# Reading a minibinder interface through its mutations

The target is a hemerythrin domain-containing protein.

Target sequence: MSPMYPAPTYPGVTGVPPASPAAPDALSLLRGGLAAKNANWADLLRSGLRQLRDDLREHIAAMEGPDGLYDEVRRSDPRLACAVTRLRREHGLLSAMVDDLSARVDHEPNDPADLNAVRPRIRTLLKQWAGHRRRDNQRAYDAMSLDIGGQD

Starting minibinder: MSEELRELKRRLLRVFREFLNAEEEENSGMGAVPFYFAARELLREAQEAGLEITREFAEEFRREMDEFQRELEERRRREER

Modelled complex:
């Protein structure tokens, strides 16, 4: 069973369940590993990449799964079908980046020179993940505009 | 436009504004899904209450969202300077 993810607070809705112990935040772990000046940078990056892989899997399941958001977007407007295809492709690219960086970090010793070699690639991963999230959000809003505009 | 439709529009805009203002560092795997379904639930509640979504409502909502997205894009451009 996937852990329940707390939903954002909706307008007029309260009563969020008590927090369970949270998984470590992938961005915090990755940024911590990038800033580390000691031998624990590799452990921080490994943990952050592992958490990001899990986050990405959950994201892909929510978007691409049965009755997921991408099916809703395609159904709302066929012109959005190409955008949805591109978003699916981005999932594959992000997964490949996480896997490649995970393998590199697992193989590297705890040398500061090795950290300098992976640092820009971790920054690129974070930037591309953020960009993907922004494009997802835009497509969700596009589909919602069609629903408000008279979908029956 | 009825007062009930105006209130619905305000609630929908609030949901979208909260969502669009979410920072990139929000670490949710669910992304836009909760906001999308929150907005759908508001529309379902309005339909069950007998509110009819008019063309005027849809046009005003789209216009206000277009304005908001332009303002957000301009803010992002200024932050990149």
């Amino acid at each position: 069973m996937s852990p329940m993810y707390p939903a954002p607070t909706y307008p007029g809705v309260t009563g969020v369940p008590p927090a369970s112990p949270a998984a470590p935040d992938a961005l915090s772990l990755l940024r911590g590993g990038l800033a580390a000046k000691n031998a624990n940078w590799a452990d921080l990056l490994r943990s952050g990449l592992r958490q990001l892989r899990d986050d990405l899997r959950e994201h892909i399941a929510a978007m691409e799964g049965p009755d997921g958001l991408y099916d809703e977007v395609r159904r709302s407007d066929p012109r959005l079908a190409c955008a949805v295809t591109r978003l699916r492709r981005e999932h594959g690219l992000l997964s490949a980046m996480v896997d490649d960086l995970s393998a590199r970090v697992d193989h590297e010793p705890n040398d500061p020179a090795d950290l300098n070699a992976v640092r820009p690639r971790i920054r690129t991963l974070l930037k591309q993940w953020a960009g993907h999230r922004r494009r997802d959000n835009q497509r969700a809003y596009d589909a919602m505009s069609l629903d408000i505009g008279g979908q029956d | 436009m009825s007062e009930e439709l105006r209130e619905l529009k305000r609630r929908l805009l609030r949901v979208f504004r909260e969502f669009l203002n979410a920072e990139e560092e929000e670490n949710s795997g669910m992304g836009a899904v909760p906001f999308y379904f929150a907005a759908r639930e508001l529309l379902r509640e309005a339909q069950e209450a007998g509110l009819e979504i008019t063309r005027e409502f849809a046009e005003e909502f789209r216009r206000e969202m277009d304005e908001f997205q332009r303002e957000l894009e301009e803010r992002r451009r200024r932050e990149e300077r």

All structures and binding effects here are computed rather than measured, and they may be mistaken.

## R14A/F19P

Problem: What happens when alanine and proline replace Arg14 and Phe19 in the binder's first helix?

Solution: Predicted affinity stays about level. Neither design has a reliable pose, so contacts cannot explain why. The start remains the parent, the best design so far, on which each mutant is built.

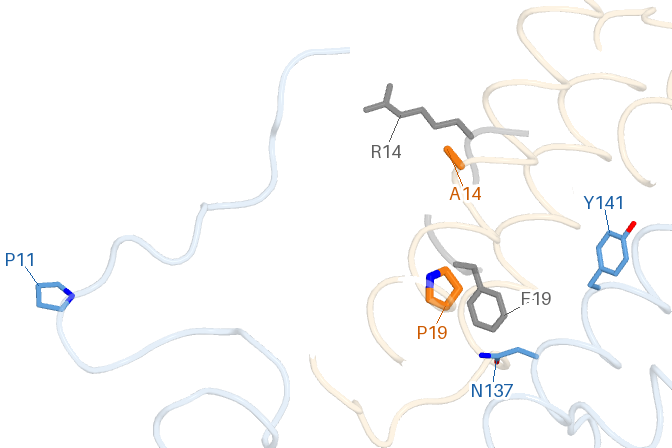
R14A/F19P, with old side chains in gray, new ones in orange, and target Pro11, Asn137 and Tyr141 in blue. Dashes in these pictures mark polar contacts in a single prediction; the description keeps to bonds found in a majority of the models.

## N27S

Problem: Does it matter if the binder's loop residue Asn27 shrinks to serine?

Solution: The mutant scores about even with the parent and is set aside. Placement on the target is uncertain with either residue.

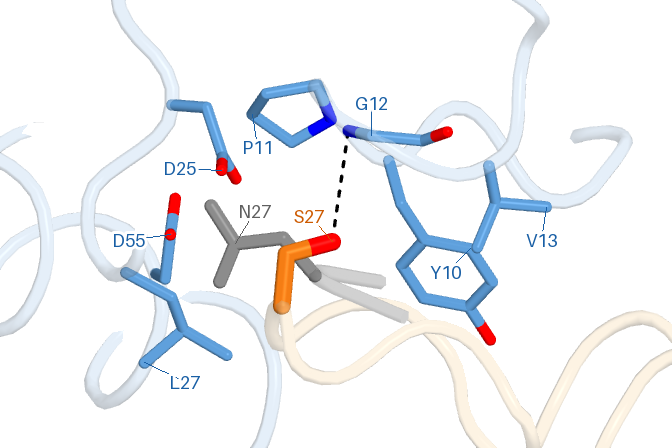
N27S with target residues including Asp25, Leu27 and Asp55.

## E18T/R40Y

Problem: How does the binder fare with threonine for Glu18 in helix 1 and tyrosine for Arg40 in helix 2?

Solution: Computed binding goes down, so the parent stays. Two charges disappear, but without a dependable pose for either design, the cause is unclear.

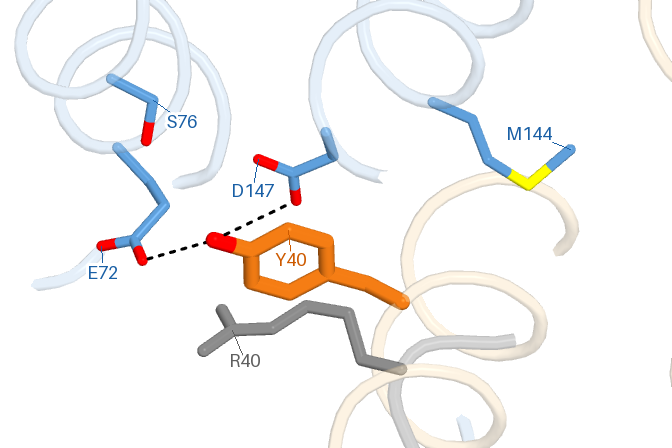
R40Y with target Glu72, Ser76, Met144 and Asp147.

## L20V

Problem: What comes of shortening Leu20 to valine in the binder's first helix?

Solution: Predicted affinity rises, and L20V is carried forward. The binder now takes a definite pose, with Val20 grazing target Tyr141. A shorter hydrophobic side chain may leave more room for that ring.

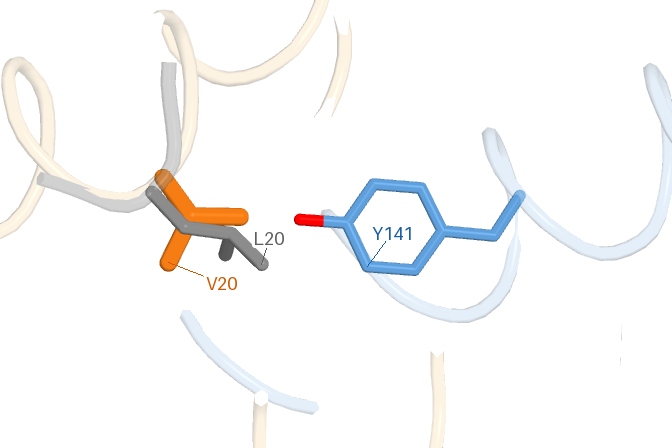
L20V with target Tyr141.

## V33D

Problem: What if Val33, in the binder's second helix, becomes aspartate?

Solution: The mutant scores below the parent and is dropped. Val33 rests against target Leu69, whereas the mutant has no clear placement. A carboxylate is probably a poor partner for this greasy surface.

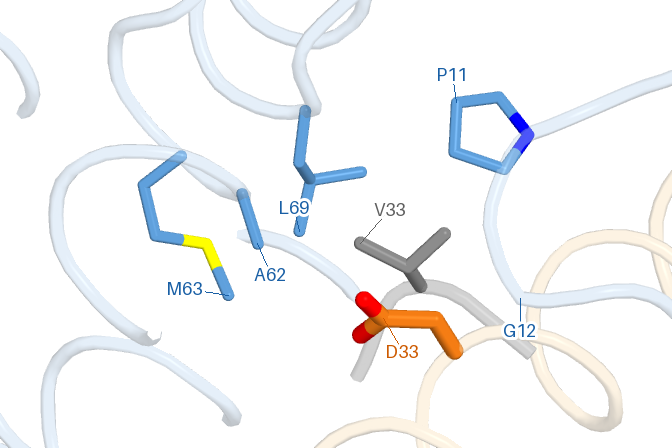
V33D with target residues including Ala62, Met63 and Leu69.

## A32E/R40H

Problem: How does the binder's second helix take glutamate for Ala32 and histidine for Arg40?

Solution: Predicted affinity falls sharply, and the pose becomes uncertain. In the parent, which stays, Ala32 lies against target Asn137 and hydrogen-bonds to it through the backbone, while Arg40 forms a salt bridge with target Glu72. Crowding at the first site or losing the charge pair could each be responsible.

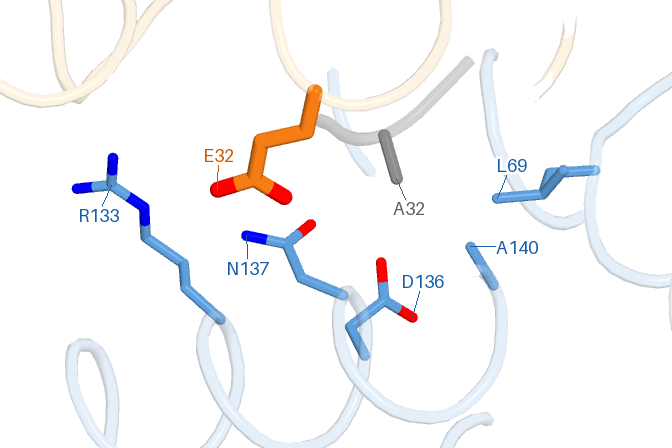
A32E with target residues including Asp136, Asn137 and Ala140.

## N27S with Val20 present

Problem: What does serine at binder position 27 do now that the parent carries L20V?

Solution: Computed binding goes up, and N27S is kept. Asn27 brushes target Asp25, Leu27, Asp55 and Arg133; Ser27 retains all but the leucine contact as the pose shifts. Such faint contacts explain little, but the earlier neutral result suggests that the benefit depends on Val20.

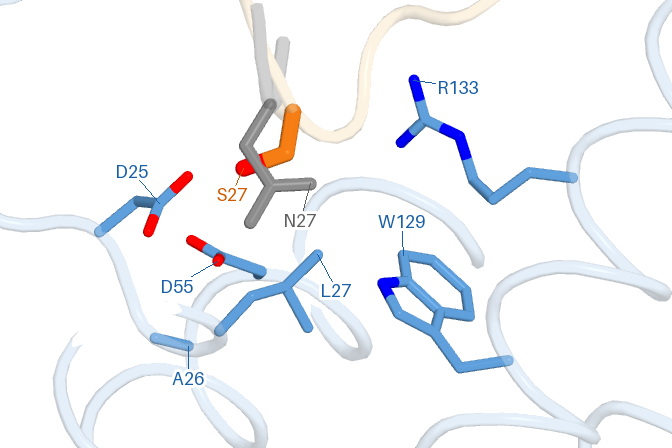
N27S with target residues including Asp25, Leu27, Asp55 and Arg133.

## Q69R

Problem: What follows when Gln69 in the binder's third helix becomes arginine?

Solution: Predicted affinity decreases steeply, so glutamine stays. It hydrogen-bonds to target Gln138 and leans on target Tyr141, while the mutant cannot be placed reliably. Arginine's extra length and charge may not fit this arrangement.

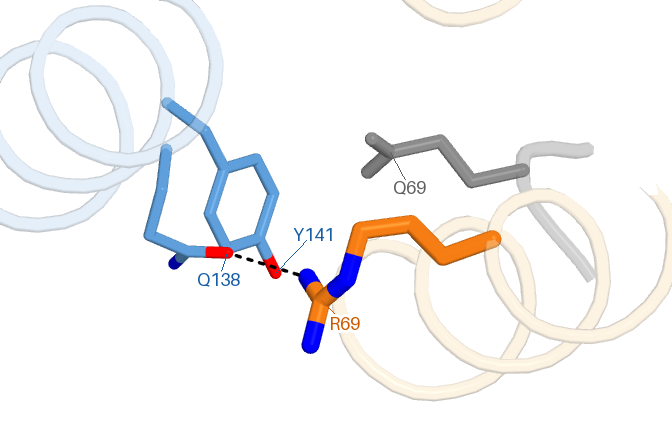
Q69R with target Gln138 and Tyr141.

## F35M

Problem: How does methionine compare with Phe35 in the binder's second helix?

Solution: The mutation is expected to hurt and is left behind. Phe35 packs against target Tyr141 and Met144, but Met35 only skims target Asn137, Ala140 and Tyr141. The binder shifts, bringing its Phe16, Tyr36 and Arg76 onto target Met144, Ala140 and Arg134, respectively, while its Phe19 leaves Tyr141. These new contacts apparently cannot make up for the lost aromatic packing.

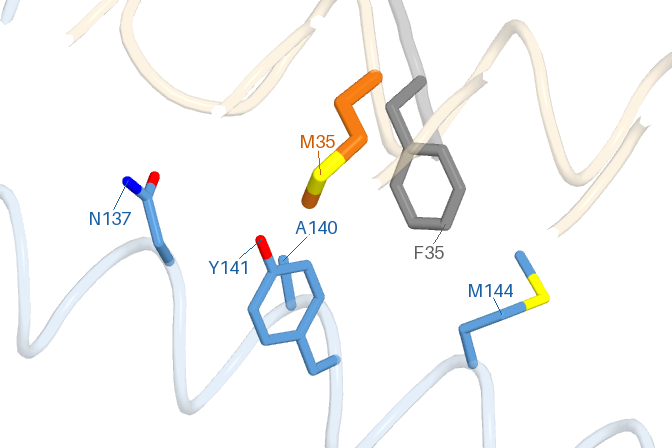
F35M with target Asn137, Ala140, Tyr141 and Met144.

## E26Y/A32T

Problem: What do tyrosine for Glu26 in helix 1 and threonine for Ala32 in helix 2 do to the binder?

Solution: This mutant scores far below the parent and is discarded. In the parent, Glu26 lightly touches target Ala19 and Arg133, and Ala32 sits against target Asn137; the mutant lacks a trustworthy pose. Branched threonine may be too bulky there, though the tyrosine could also be responsible.

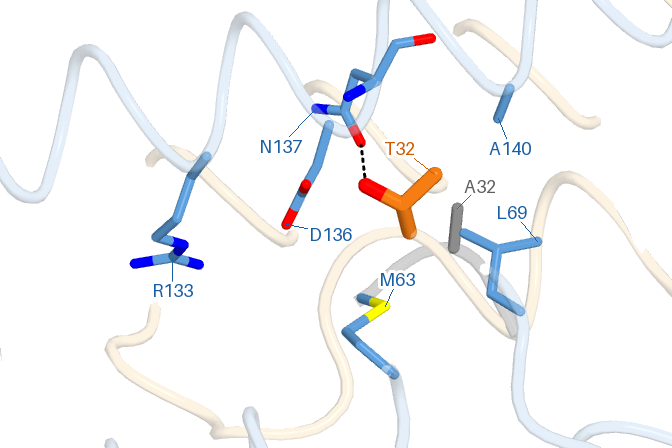
A32T with target residues including Asp136, Asn137 and Ala140.

## M65D

Problem: What is the effect of aspartate in place of Met65 in the binder's third helix?

Solution: Computed binding goes down a long way, and the parent stands. Met65 only grazes target Tyr141 and Ser145, yet the mutant has no settled pose. Those contacts hardly explain so large a loss; aspartate may destabilize the binder's helix or core.

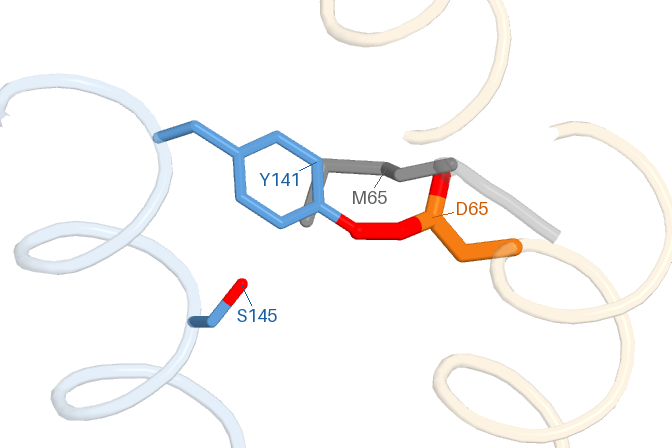
M65D with target Tyr141 and Ser145.

## R11E/P34Q

Problem: How does the binder respond to glutamate for Arg11 in helix 1 and glutamine for Pro34 in helix 2?

Solution: Predicted affinity increases, and both mutations join the parent. Position 11 makes no lasting target contact either way, and Gln34 gives up proline's packing against target Tyr10. As the pose shifts, binder Phe19 moves from target Tyr141 to Val13, while binder Val20 and Met30 settle against target Tyr141 and Ala62, respectively. Removing proline may relax the helix, but neither mutation is tested alone.

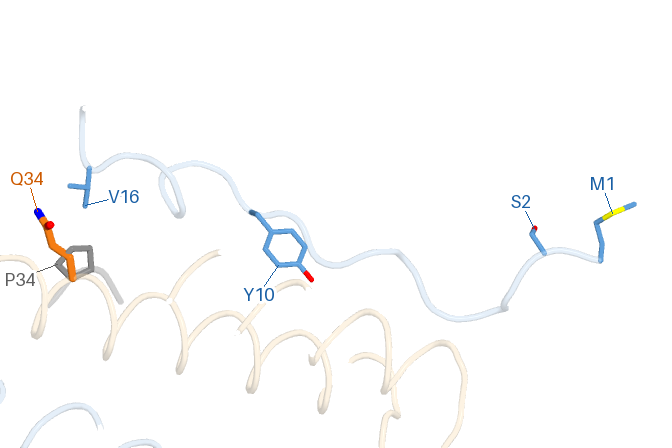
P34Q with target Met1, Ser2, Tyr10 and Val16.

## A32G/I53V

Problem: What if the binder's Ala32 in helix 2 is trimmed to glycine and its loop residue Ile53 to valine?

Solution: Predicted affinity rises greatly, and both are kept. Where this parent's Ala32 packs against target Asn137, Gly32 makes a backbone hydrogen bond to it. Val53 keeps a faint contact with target Ile148 and loses one with Gln151, and a shifted pose brings binder Met30 onto target His59. Glycine may let the backbone approach more closely, although the credit belongs to the pair.

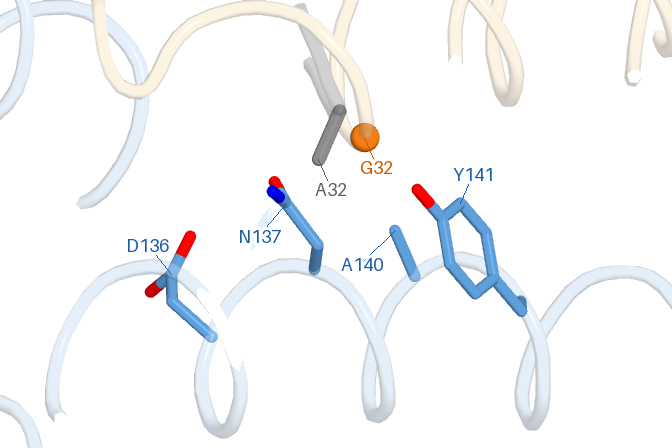
A32G with target Asp136, Asn137, Ala140 and Tyr141.

## E73L

Problem: Does exchanging Glu73 for leucine in the binder's third helix make a difference?

Solution: Computed binding is essentially unchanged, so the parent stays. Glu73 just reaches target Arg134, and leucine finds no consistent partner, suggesting a peripheral position. Binder Phe37 gains packing against target Leu69, without net benefit.

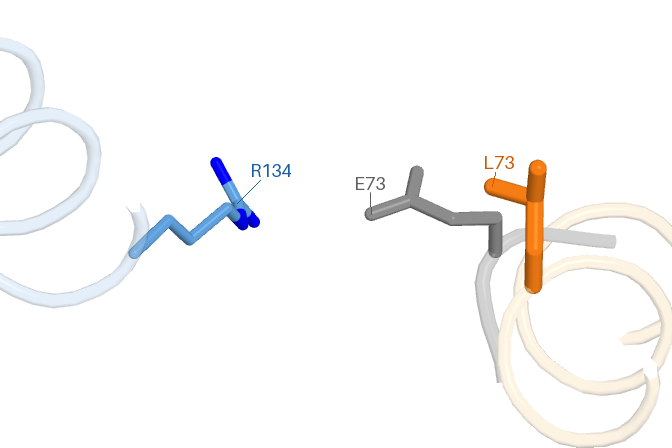
E73L with target Arg134.

## G29Y/L43Y

Problem: What happens with tyrosines at both Gly29, in a binder loop, and Leu43, in helix 2?

Solution: The pair is expected to hurt badly and is not kept. The parent's Gly29 backbone hydrogen-bonds to target His59, and its Leu43 nestles against target Met144 and Ile148. The mutant's placement is unresolved, perhaps because a large ring overfills either site.

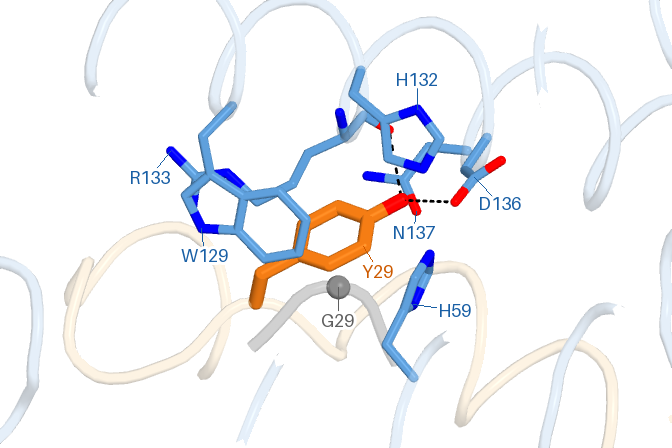
G29Y with target residues including His59, Trp129 and Arg133.

## R62S

Problem: How does serine compare with Arg62 in the binder's third helix?

Solution: Predicted affinity holds about steady, and arginine stays. Light contacts with target Ser145 and Leu146 give way to a hydrogen bond with Ser145, which may be worth little more than the bonds to water it replaces.

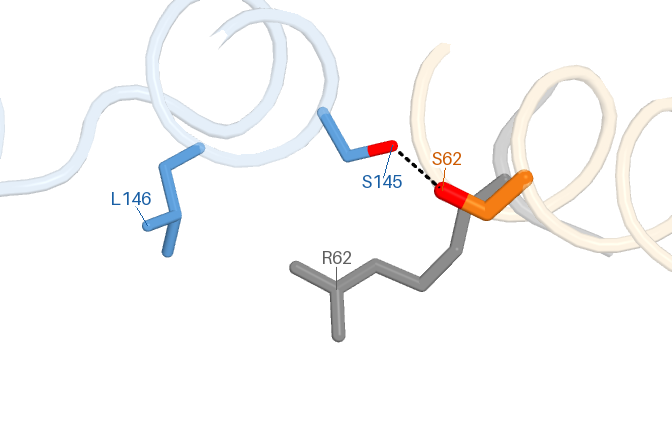
R62S with target Ser145 and Leu146.

## What this target wants from a binder

The best design carries R11E/L20V/N27S/A32G/P34Q/I53V and scores far above the start, with a confidently modelled interface.

Its sequence: MSEELRELKRELLRVFREFVNAEEEESSGMGGVQFYFAARELLREAQEAGLEVTREFAEEFRREMDEFQRELEERRRREER

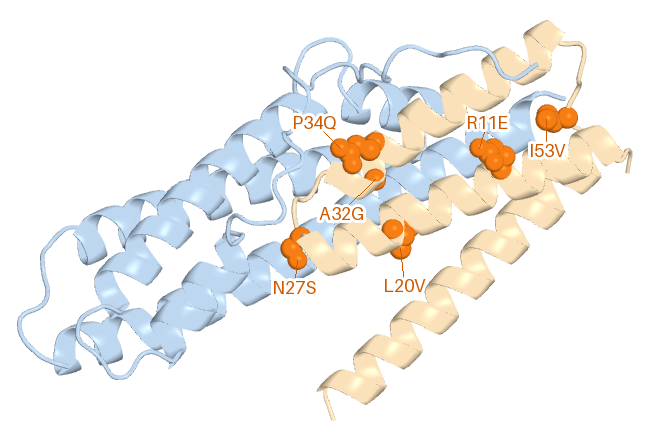
The whole complex, with the target in pale blue, the binder in pale orange and side chains that differ from the start as orange spheres.

The predictions favor hydrophobic cover for target Tyr141, Met144 and Ile148. Binder Phe16, Val20 and Phe35 meet the tyrosine; Phe35, Ala39 and Leu43 meet the methionine; and Leu43, Phe57, Ala58 and Phe61 meet the isoleucine. Valine is preferred to leucine at 20, and phenylalanine to methionine at 35. Binder Met30 and Val33 extend the packing across target His59, Ala62, Met63 and Leu69, while binder Phe37 lies against target Tyr10 and Pro11.

Polar partners complete the modelled interface. Binder Tyr36 hydrogen-bonds to target Glu72, Arg75 and Asp147, binder Arg40 pairs with Glu72, and binder Gln69 bonds to target Gln138. Small residues appear to suit the turn into helix 2: serine at 27, and glycines at 29 and 32, whose backbones bond to target His59 and Asn137.

The predictions disfavor aspartate at binder positions 33 and 65, and arginine at 69. Bulk at 29, 32 or 43, proline at 34 and loss of Arg40 also look unfavorable, though that evidence comes only from paired mutations.